# Shaping a minibinder for alpha-ribazole phosphatase

A tyrosine, offering both an aromatic face and a hydroxyl group, marks one end of the binding site on Methanothrix alpha-ribazole phosphatase. The binder is a helical miniprotein of 86 residues. Every structure and binding effect here is computed, not measured.

Target sequence: MLKSRGITEEEIISAAMELYFPHPGVETRERAEAVFRREMNLALSDPNLALLIYAALLLEVEGERRNLPNLKPSDYENDLTCLIADEVIGLSIAKYVGGYKGLFDYVRYDKAKPGILSRLGPFLDDALAGLIGGVSANMYTRAATNPGSGN

Starting binder sequence: SGFLNMAAALLNFLVDQADEAIEKFNADPGHSKAARKRMRKLVRKFRKLQKAAAEGIANAQNEEDEQFIAFNLEMMVITLRKMQKR

This is the structural model for those sequences.
Amino acid sequence: MLKSRGITEEEIISAAMELYFPHPGVETRERAEAVFRREMNLALSDPNLALLIYAALLLEVEGERRNLPNLKPSDYENDLTCLIADEVIGLSIAKYVGGYKGLFDYVRYDKAKPGILSRLGPFLDDALAGLIGGVSANMYTRAATNPGSGN
Amino acid sequence: SGFLNMAAALLNFLVDQADEAIEKFNADPGHSKAARKRMRKLVRKFRKLQKAAAEGIANAQNEEDEQFIAFNLEMMVITLRKMQKR
Repeated sequence: MLKSRGITEEEIISAAMELYFPHPGVETRERAEAVFRREMNLALSDPNLALLIYAALLLEVEGERRNLPNLKPSDYENDLTCLIADEVIGLSIAKYVGGYKGLFDYVRYDKAKPGILSRLGPFLDDALAGLIGGVSANMYTRAATNPGSGN
Repeated sequence: SGFLNMAAALLNFLVDQADEAIEKFNADPGHSKAARKRMRKLVRKFRKLQKAAAEGIANAQNEEDEQFIAFNLEMMVITLRKMQKR
């Protein structure tokens, strides 16, 4: 799905690790990468999440072609004060994956745009920030409640 | 409830982020009059949502009250994102 856009699982994990903070159960980067990968793969096995990310991908592609409804060519280059669809998608992904705890990390990653997030258009940027936010929240929660588990 | 503790923490976090975004915006003299007008509208919307969420947290008694708080917090996230980028 994302591979056709040059986005790899490893790039997503790398971006997530740039802002991860040591926490019980994920006190080293190596452990955090392992837990994050497992939680990300679990989340992505849910077709609802996969479809939400796919919708963001389709909007990104159509936006690159300047094919989005009700937008003028200049809207793509200037301030889009009315456009909130990308934020709604990113927020929805974060909340769906990790609940309200995911919104803290969604905001952090979307603001800082570590790694690949700084190279994406508005829809994929928000969608992946939402994914990373939700998965990070699950990583911290899972690690704290099951410190000896690799689930 | 655990939701109200989470909501209060999220509210405080979002307010801190909004204050930082406003300071950053105001420190840049290159913004157009149109950009400054948009920022003022976004700030006004954010503060209205902030007040509603804070009052909701203070007075919440049931799940409907918690849903109202959640709605306001979600709109604060969206508004903040626009303040940080647009």

That tyrosine is the target's Y100. The binder's first helix lies against target L103, F104 and V107, its second reaches T81, and its third runs from Y100 toward the acidic E87 and D110. Each design makes one or two swaps in the current lead, initially the starting binder, and is compared with it.

## 1. V77Y

What happens when V77Y puts an aromatic ring on the third helix?

Prediction: The score is about level, so valine stays. Tyrosine keeps the contact with target Y106, trades L91 for V107 and hydrogen-bonds to D110. The binder shifts, gaining contacts through its F3 and L10 but losing others through F13 and E20, which may cancel out.

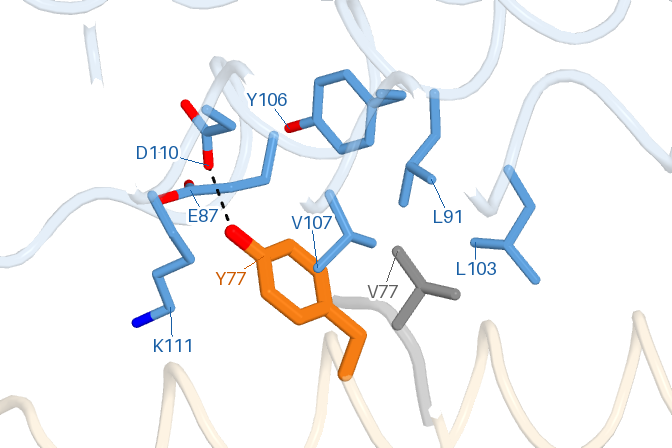
V77Y, with the old side chain in gray, the new in orange and target residues, including L91, Y106 and D110, in blue. Each close-up shows one of several predicted models, with close polar atoms joined by dashes; some don't hold up in repeat predictions, and the text doesn't count them.

## 2. L14Y and E74R

How do L14Y on the first helix and E74R on the third fare together?

Prediction: The design is far inferior by the score and cannot be placed reliably on the target. Binder L14 only grazed target V107, whereas E74 formed a salt bridge with K95 and a hydrogen bond to Y100. Arginine may repel K95, though the bulky tyrosine could also contribute.

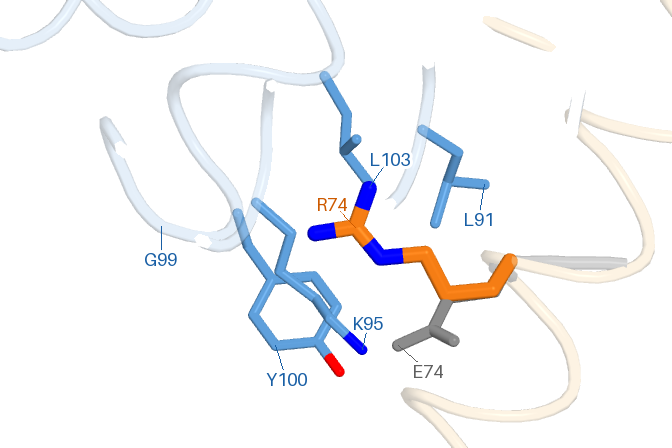
E74R, laid onto the earlier pose, near target L91, K95 and Y100.

## 3. Q84T

Does Q84T, near the end of the third helix, matter?

Prediction: By the score, it is far inferior, and no dependable binding pose emerges. Glutamine rested against target K111. Threonine is shorter and less suited to helices, so it may lose that contact or unsettle the helix end.

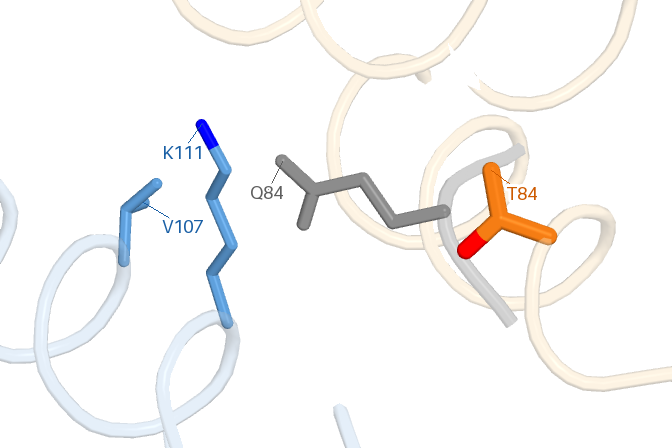
Q84T, laid onto the earlier pose, beside target V107 and K111.

## 4. A70K

What does A70K do on the third helix?

Prediction: This design is superior by the score and becomes the current lead. Both alanine and lysine lie against target Y100. Lysine's long carbon chain may cover the ring more fully.

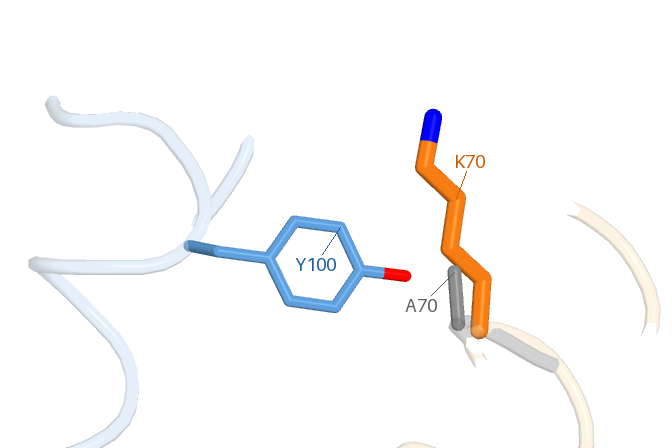
A70K beside target Y100.

## 5. L10A

What follows when L10A trims a side chain on the first helix?

Prediction: The result is far inferior by the score, with no trustworthy placement. Leucine nestled among target Y100, L103 and F104, and alanine is probably too small to fill this hydrophobic patch.

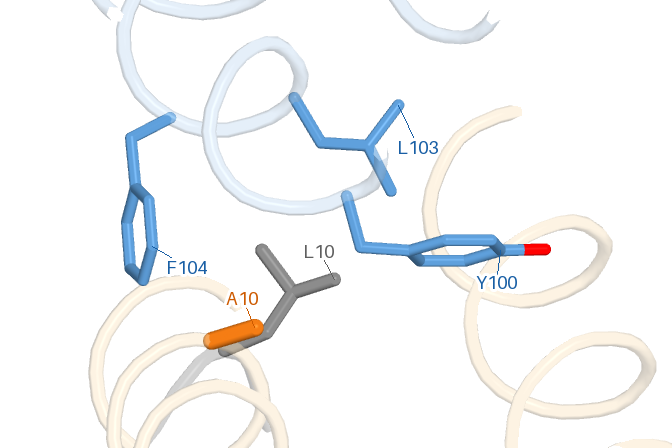
L10A with target Y100, L103 and F104.

## 6. Q17E and K70D

How does the binder respond to two new acids, Q17E and K70D?

Prediction: The score barely moves, and neither swap is kept. On the first helix, E17 turns a hydrogen bond with target K111 into a salt bridge. Binder D70 pairs with target K95 and hydrogen-bonds to Y100, while binder E74 loses its packing against that ring. Extra polar contacts need not bring a net gain.

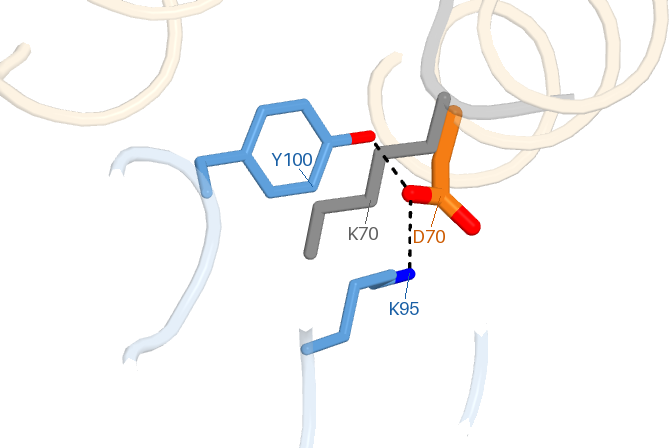
K70D with target K95 and Y100.

## 7. A9W and R81E

What comes of pairing A9W on the first helix with R81E on the third?

Prediction: The pair is inferior by the score. Tryptophan, like alanine, only brushes target F104. Glutamate gives up arginine's salt bridge to target D110 and puts negative charge near D110 and D126. Repulsion is plausible, but either swap could be responsible.

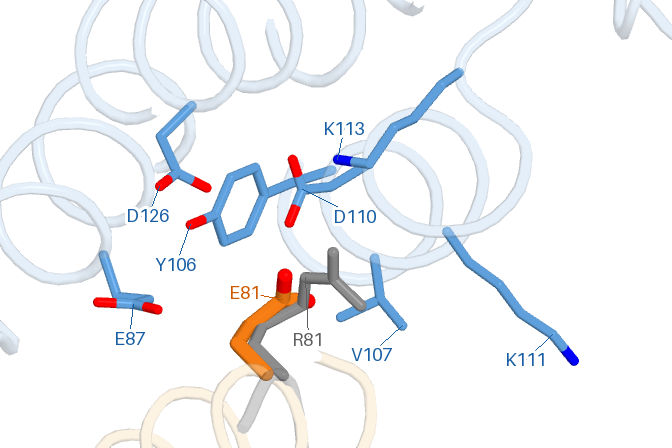
R81E among target E87, Y106, D110 and D126.

## 8. E74A and R81E

And if R81E comes with E74A instead?

Prediction: This combination is far inferior by the score, and its position on the target is uncertain. Alanine cannot make the polar bonds that binder E74 made to target K95 and Y100, and glutamate cannot pair with D110. Losing both attachments may loosen the third helix.

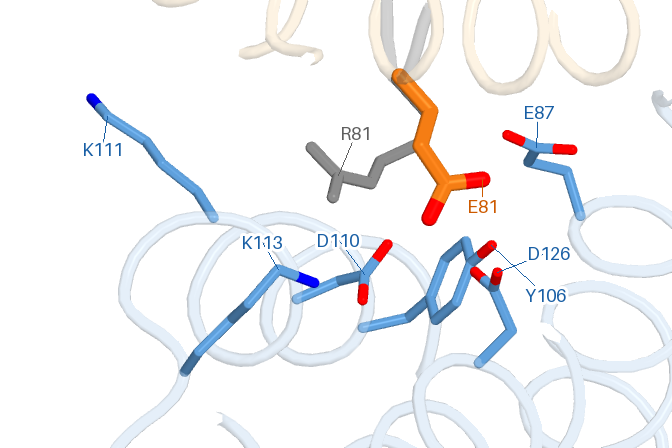
R81E, laid onto the earlier pose, near target E87, D110 and D126.

## 9. L10V

Can valine stand in for leucine in L10V?

Prediction: Valine is inferior by the score. It still touches target F104 but no longer reaches Y100 or L103, and binder R38 loses contact with target T81. Together with the alanine result, this suggests that the penalty grows as the side chain shrinks.

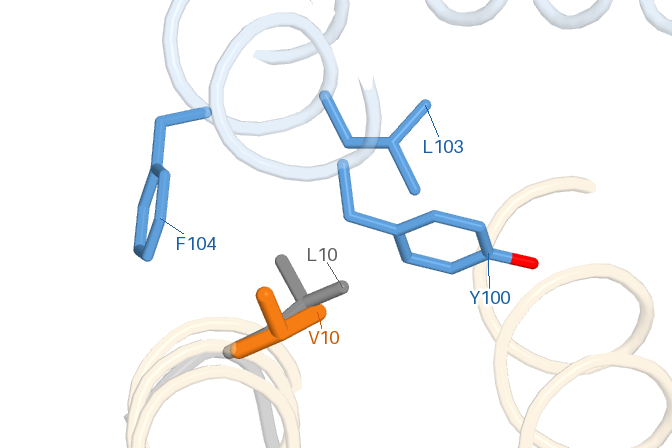
L10V facing target Y100, L103 and F104.

## 10. E20D and V77R

Where do E20D on the first helix and V77R on the third leave the design?

Prediction: They leave it far inferior by the score, without a reliable pose. Binder V77 sat against target L91, Y106 and V107, an awkward setting for a long, charged arginine. Shortening binder E20 may also strain its salt bridge to target K111.

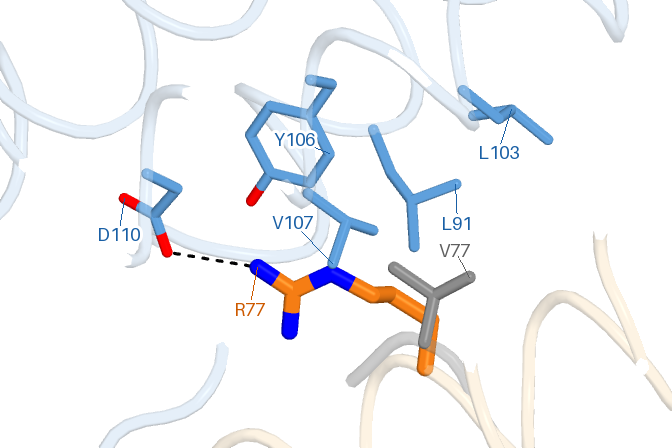
V77R among target L91, Y106 and V107.

## 11. R81D

What is the effect of reversing a single charge with R81D?

Prediction: The score is essentially unchanged, and arginine stays. Aspartate still touches target E87 but loses the D110 salt bridge and sits near the like charges of E87, D110 and D126. The contacts do not explain this tolerance, which cautions against blaming charge alone in design 7.

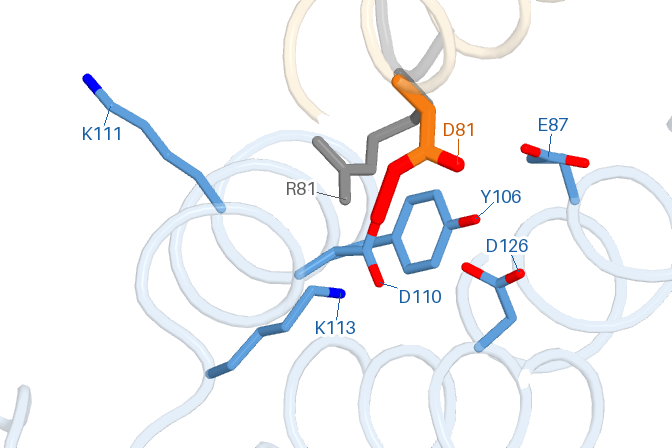
R81D near target E87, D110 and D126.

## 12. E74D

How does shortening an acid with E74D play out?

Prediction: Aspartate is superior by the score and is carried forward. It keeps the salt bridge to target K95 and both the hydrogen bond and the packing with Y100, while letting go of L91. A less flexible side chain may make the same bonds at a lower entropic cost.

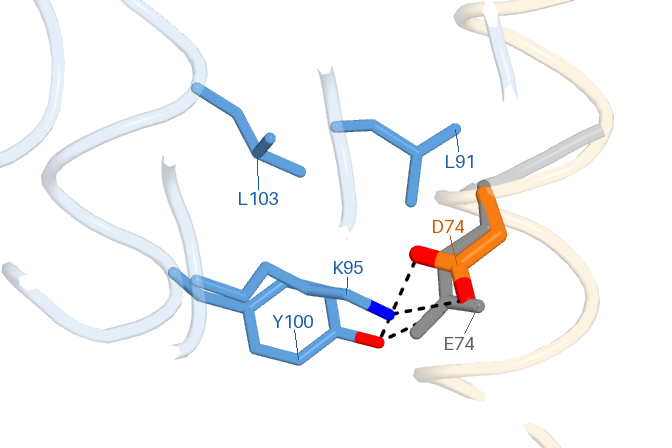
E74D with target L91, K95 and Y100.

## 13. R81N

Does removing a charge with R81N make a difference?

Prediction: The design roughly ties with the current lead and is not kept. Asparagine replaces the salt bridge to target D110 with a hydrogen bond, while binder V77 and I78 pick up target V107 and E87, respectively. The positive charge again seems dispensable.

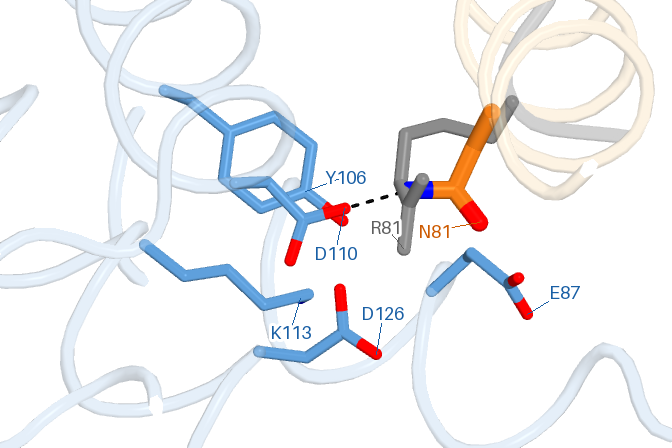
R81N near target E87, Y106 and D110.

## 14. K70I

What if K70I sets a branched hydrophobic residue on the third helix?

Prediction: Isoleucine proves far inferior by the score. It still touches target Y100, but the hydrogen bond from the binder's backbone to that residue disappears. Branching near the backbone may disturb the fit, though the contacts hardly account for so large a drop.

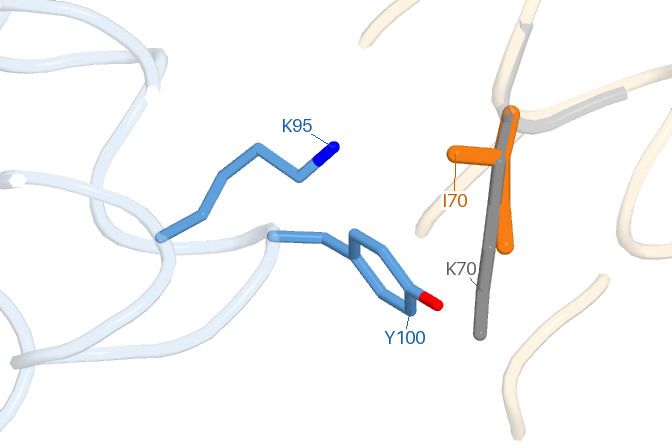
K70I beside target K95 and Y100.

## 15. R38E and R81L

What results from replacing two arginines, with R38E on the second helix and R81L on the third?

Prediction: By the score the design is superior, and both swaps enter the current lead. Binder E38 hydrogen-bonds to target T81, which arginine merely touched. L81 gives up the D110 salt bridge, escapes the like charge of target K113 and adds packing against Y106 and V107. Either swap, or both, could supply the gain.

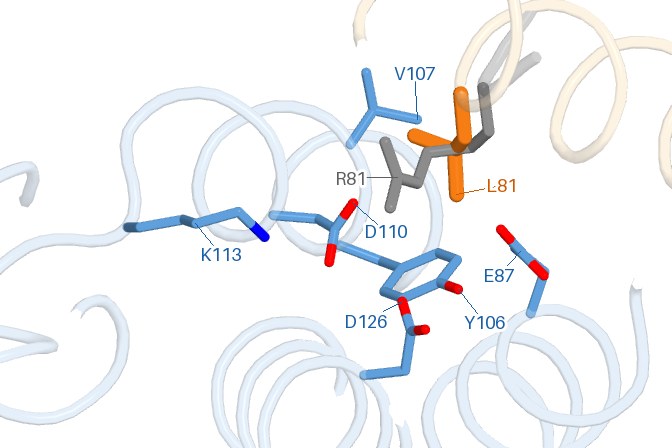
R81L among target E87, Y106, V107 and D110.

## 16. Q17T

How does Q17T fare on the first helix?

Prediction: It is inferior by the score. In the current lead, glutamine only skims target V107 and K111, and threonine skims V107 alone. Such faint contacts explain little, so threonine's lower helix propensity may play a part.

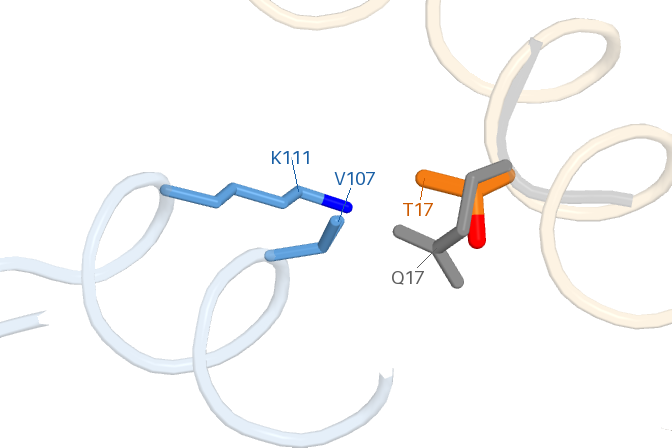
Q17T near target V107 and K111.

## 17. K70D

What does K70D do on its own in the current lead?

Prediction: The swap is inferior by the score. D70 bonds to target K95 and Y100, but binder D74 loses its hydrogen bond and packing with Y100, and binder F13 parts from target R108. The two acids may compete for the same partners, as design 6 also suggests, although that design showed no net cost.

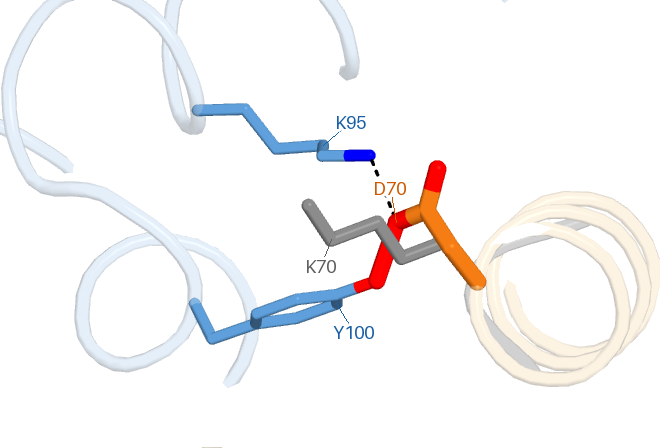
K70D beside target K95 and Y100.

## 18. E38R and K70D

What happens when E38R accompanies K70D?

Prediction: This design is also inferior by the score, so the current lead stands. Arginine loses the hydrogen bond to target T81 and only grazes D79, while D70 again engages target Y100 at the expense of binder D74. Since K70D is unfavorable alone, the share due to E38R is unclear.

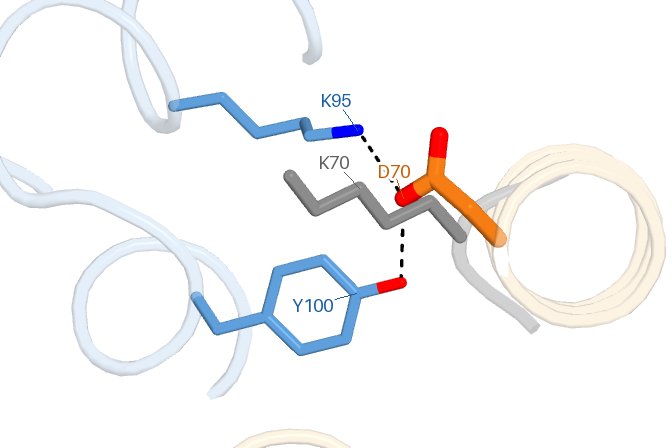
K70D with target K95 and Y100.

## What the target favors

The best design overall is design 15, which carries R38E, A70K, E74D and R81L. It is far superior to the start by the score, and its interface is predicted with confidence.

Final binder sequence: SGFLNMAAALLNFLVDQADEAIEKFNADPGHSKAARKEMRKLVRKFRKLQKAAAEGIANAQNEEDEQFIKFNLDMMVITLLKMQKR

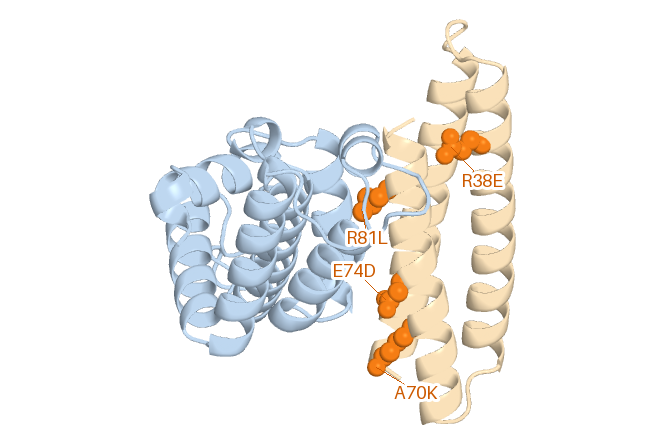
The whole final complex, with the target in pale blue, the binder in pale orange and side chains that differ from the start as orange spheres.

The predictions favor a hydrophobic center with polar contacts around it. Binder L10 and F13 cover the target's L103, F104 and V107, while binder V77, I78 and L81 line the surface around I84, L91 and Y106. Position 10 does best with leucine's reach. Position 81 is more permissive, and leucine's advantage there appears only alongside E38.

Around the target's Y100, the preferred arrangement is lysine at binder position 70 against the ring and a short acid at 74 that bonds to both Y100 and K95. Near target K111, the predictions support keeping the binder's glutamines at 17 and 84, with E20 supplying a salt bridge.

They disfavor smaller residues at 10, threonine at 17 or 84, and isoleucine at 70 or a second acid there beside D74. Removing the acid at 74 or placing arginine at 77 also looks risky for predicted binding, though that evidence comes only from paired swaps.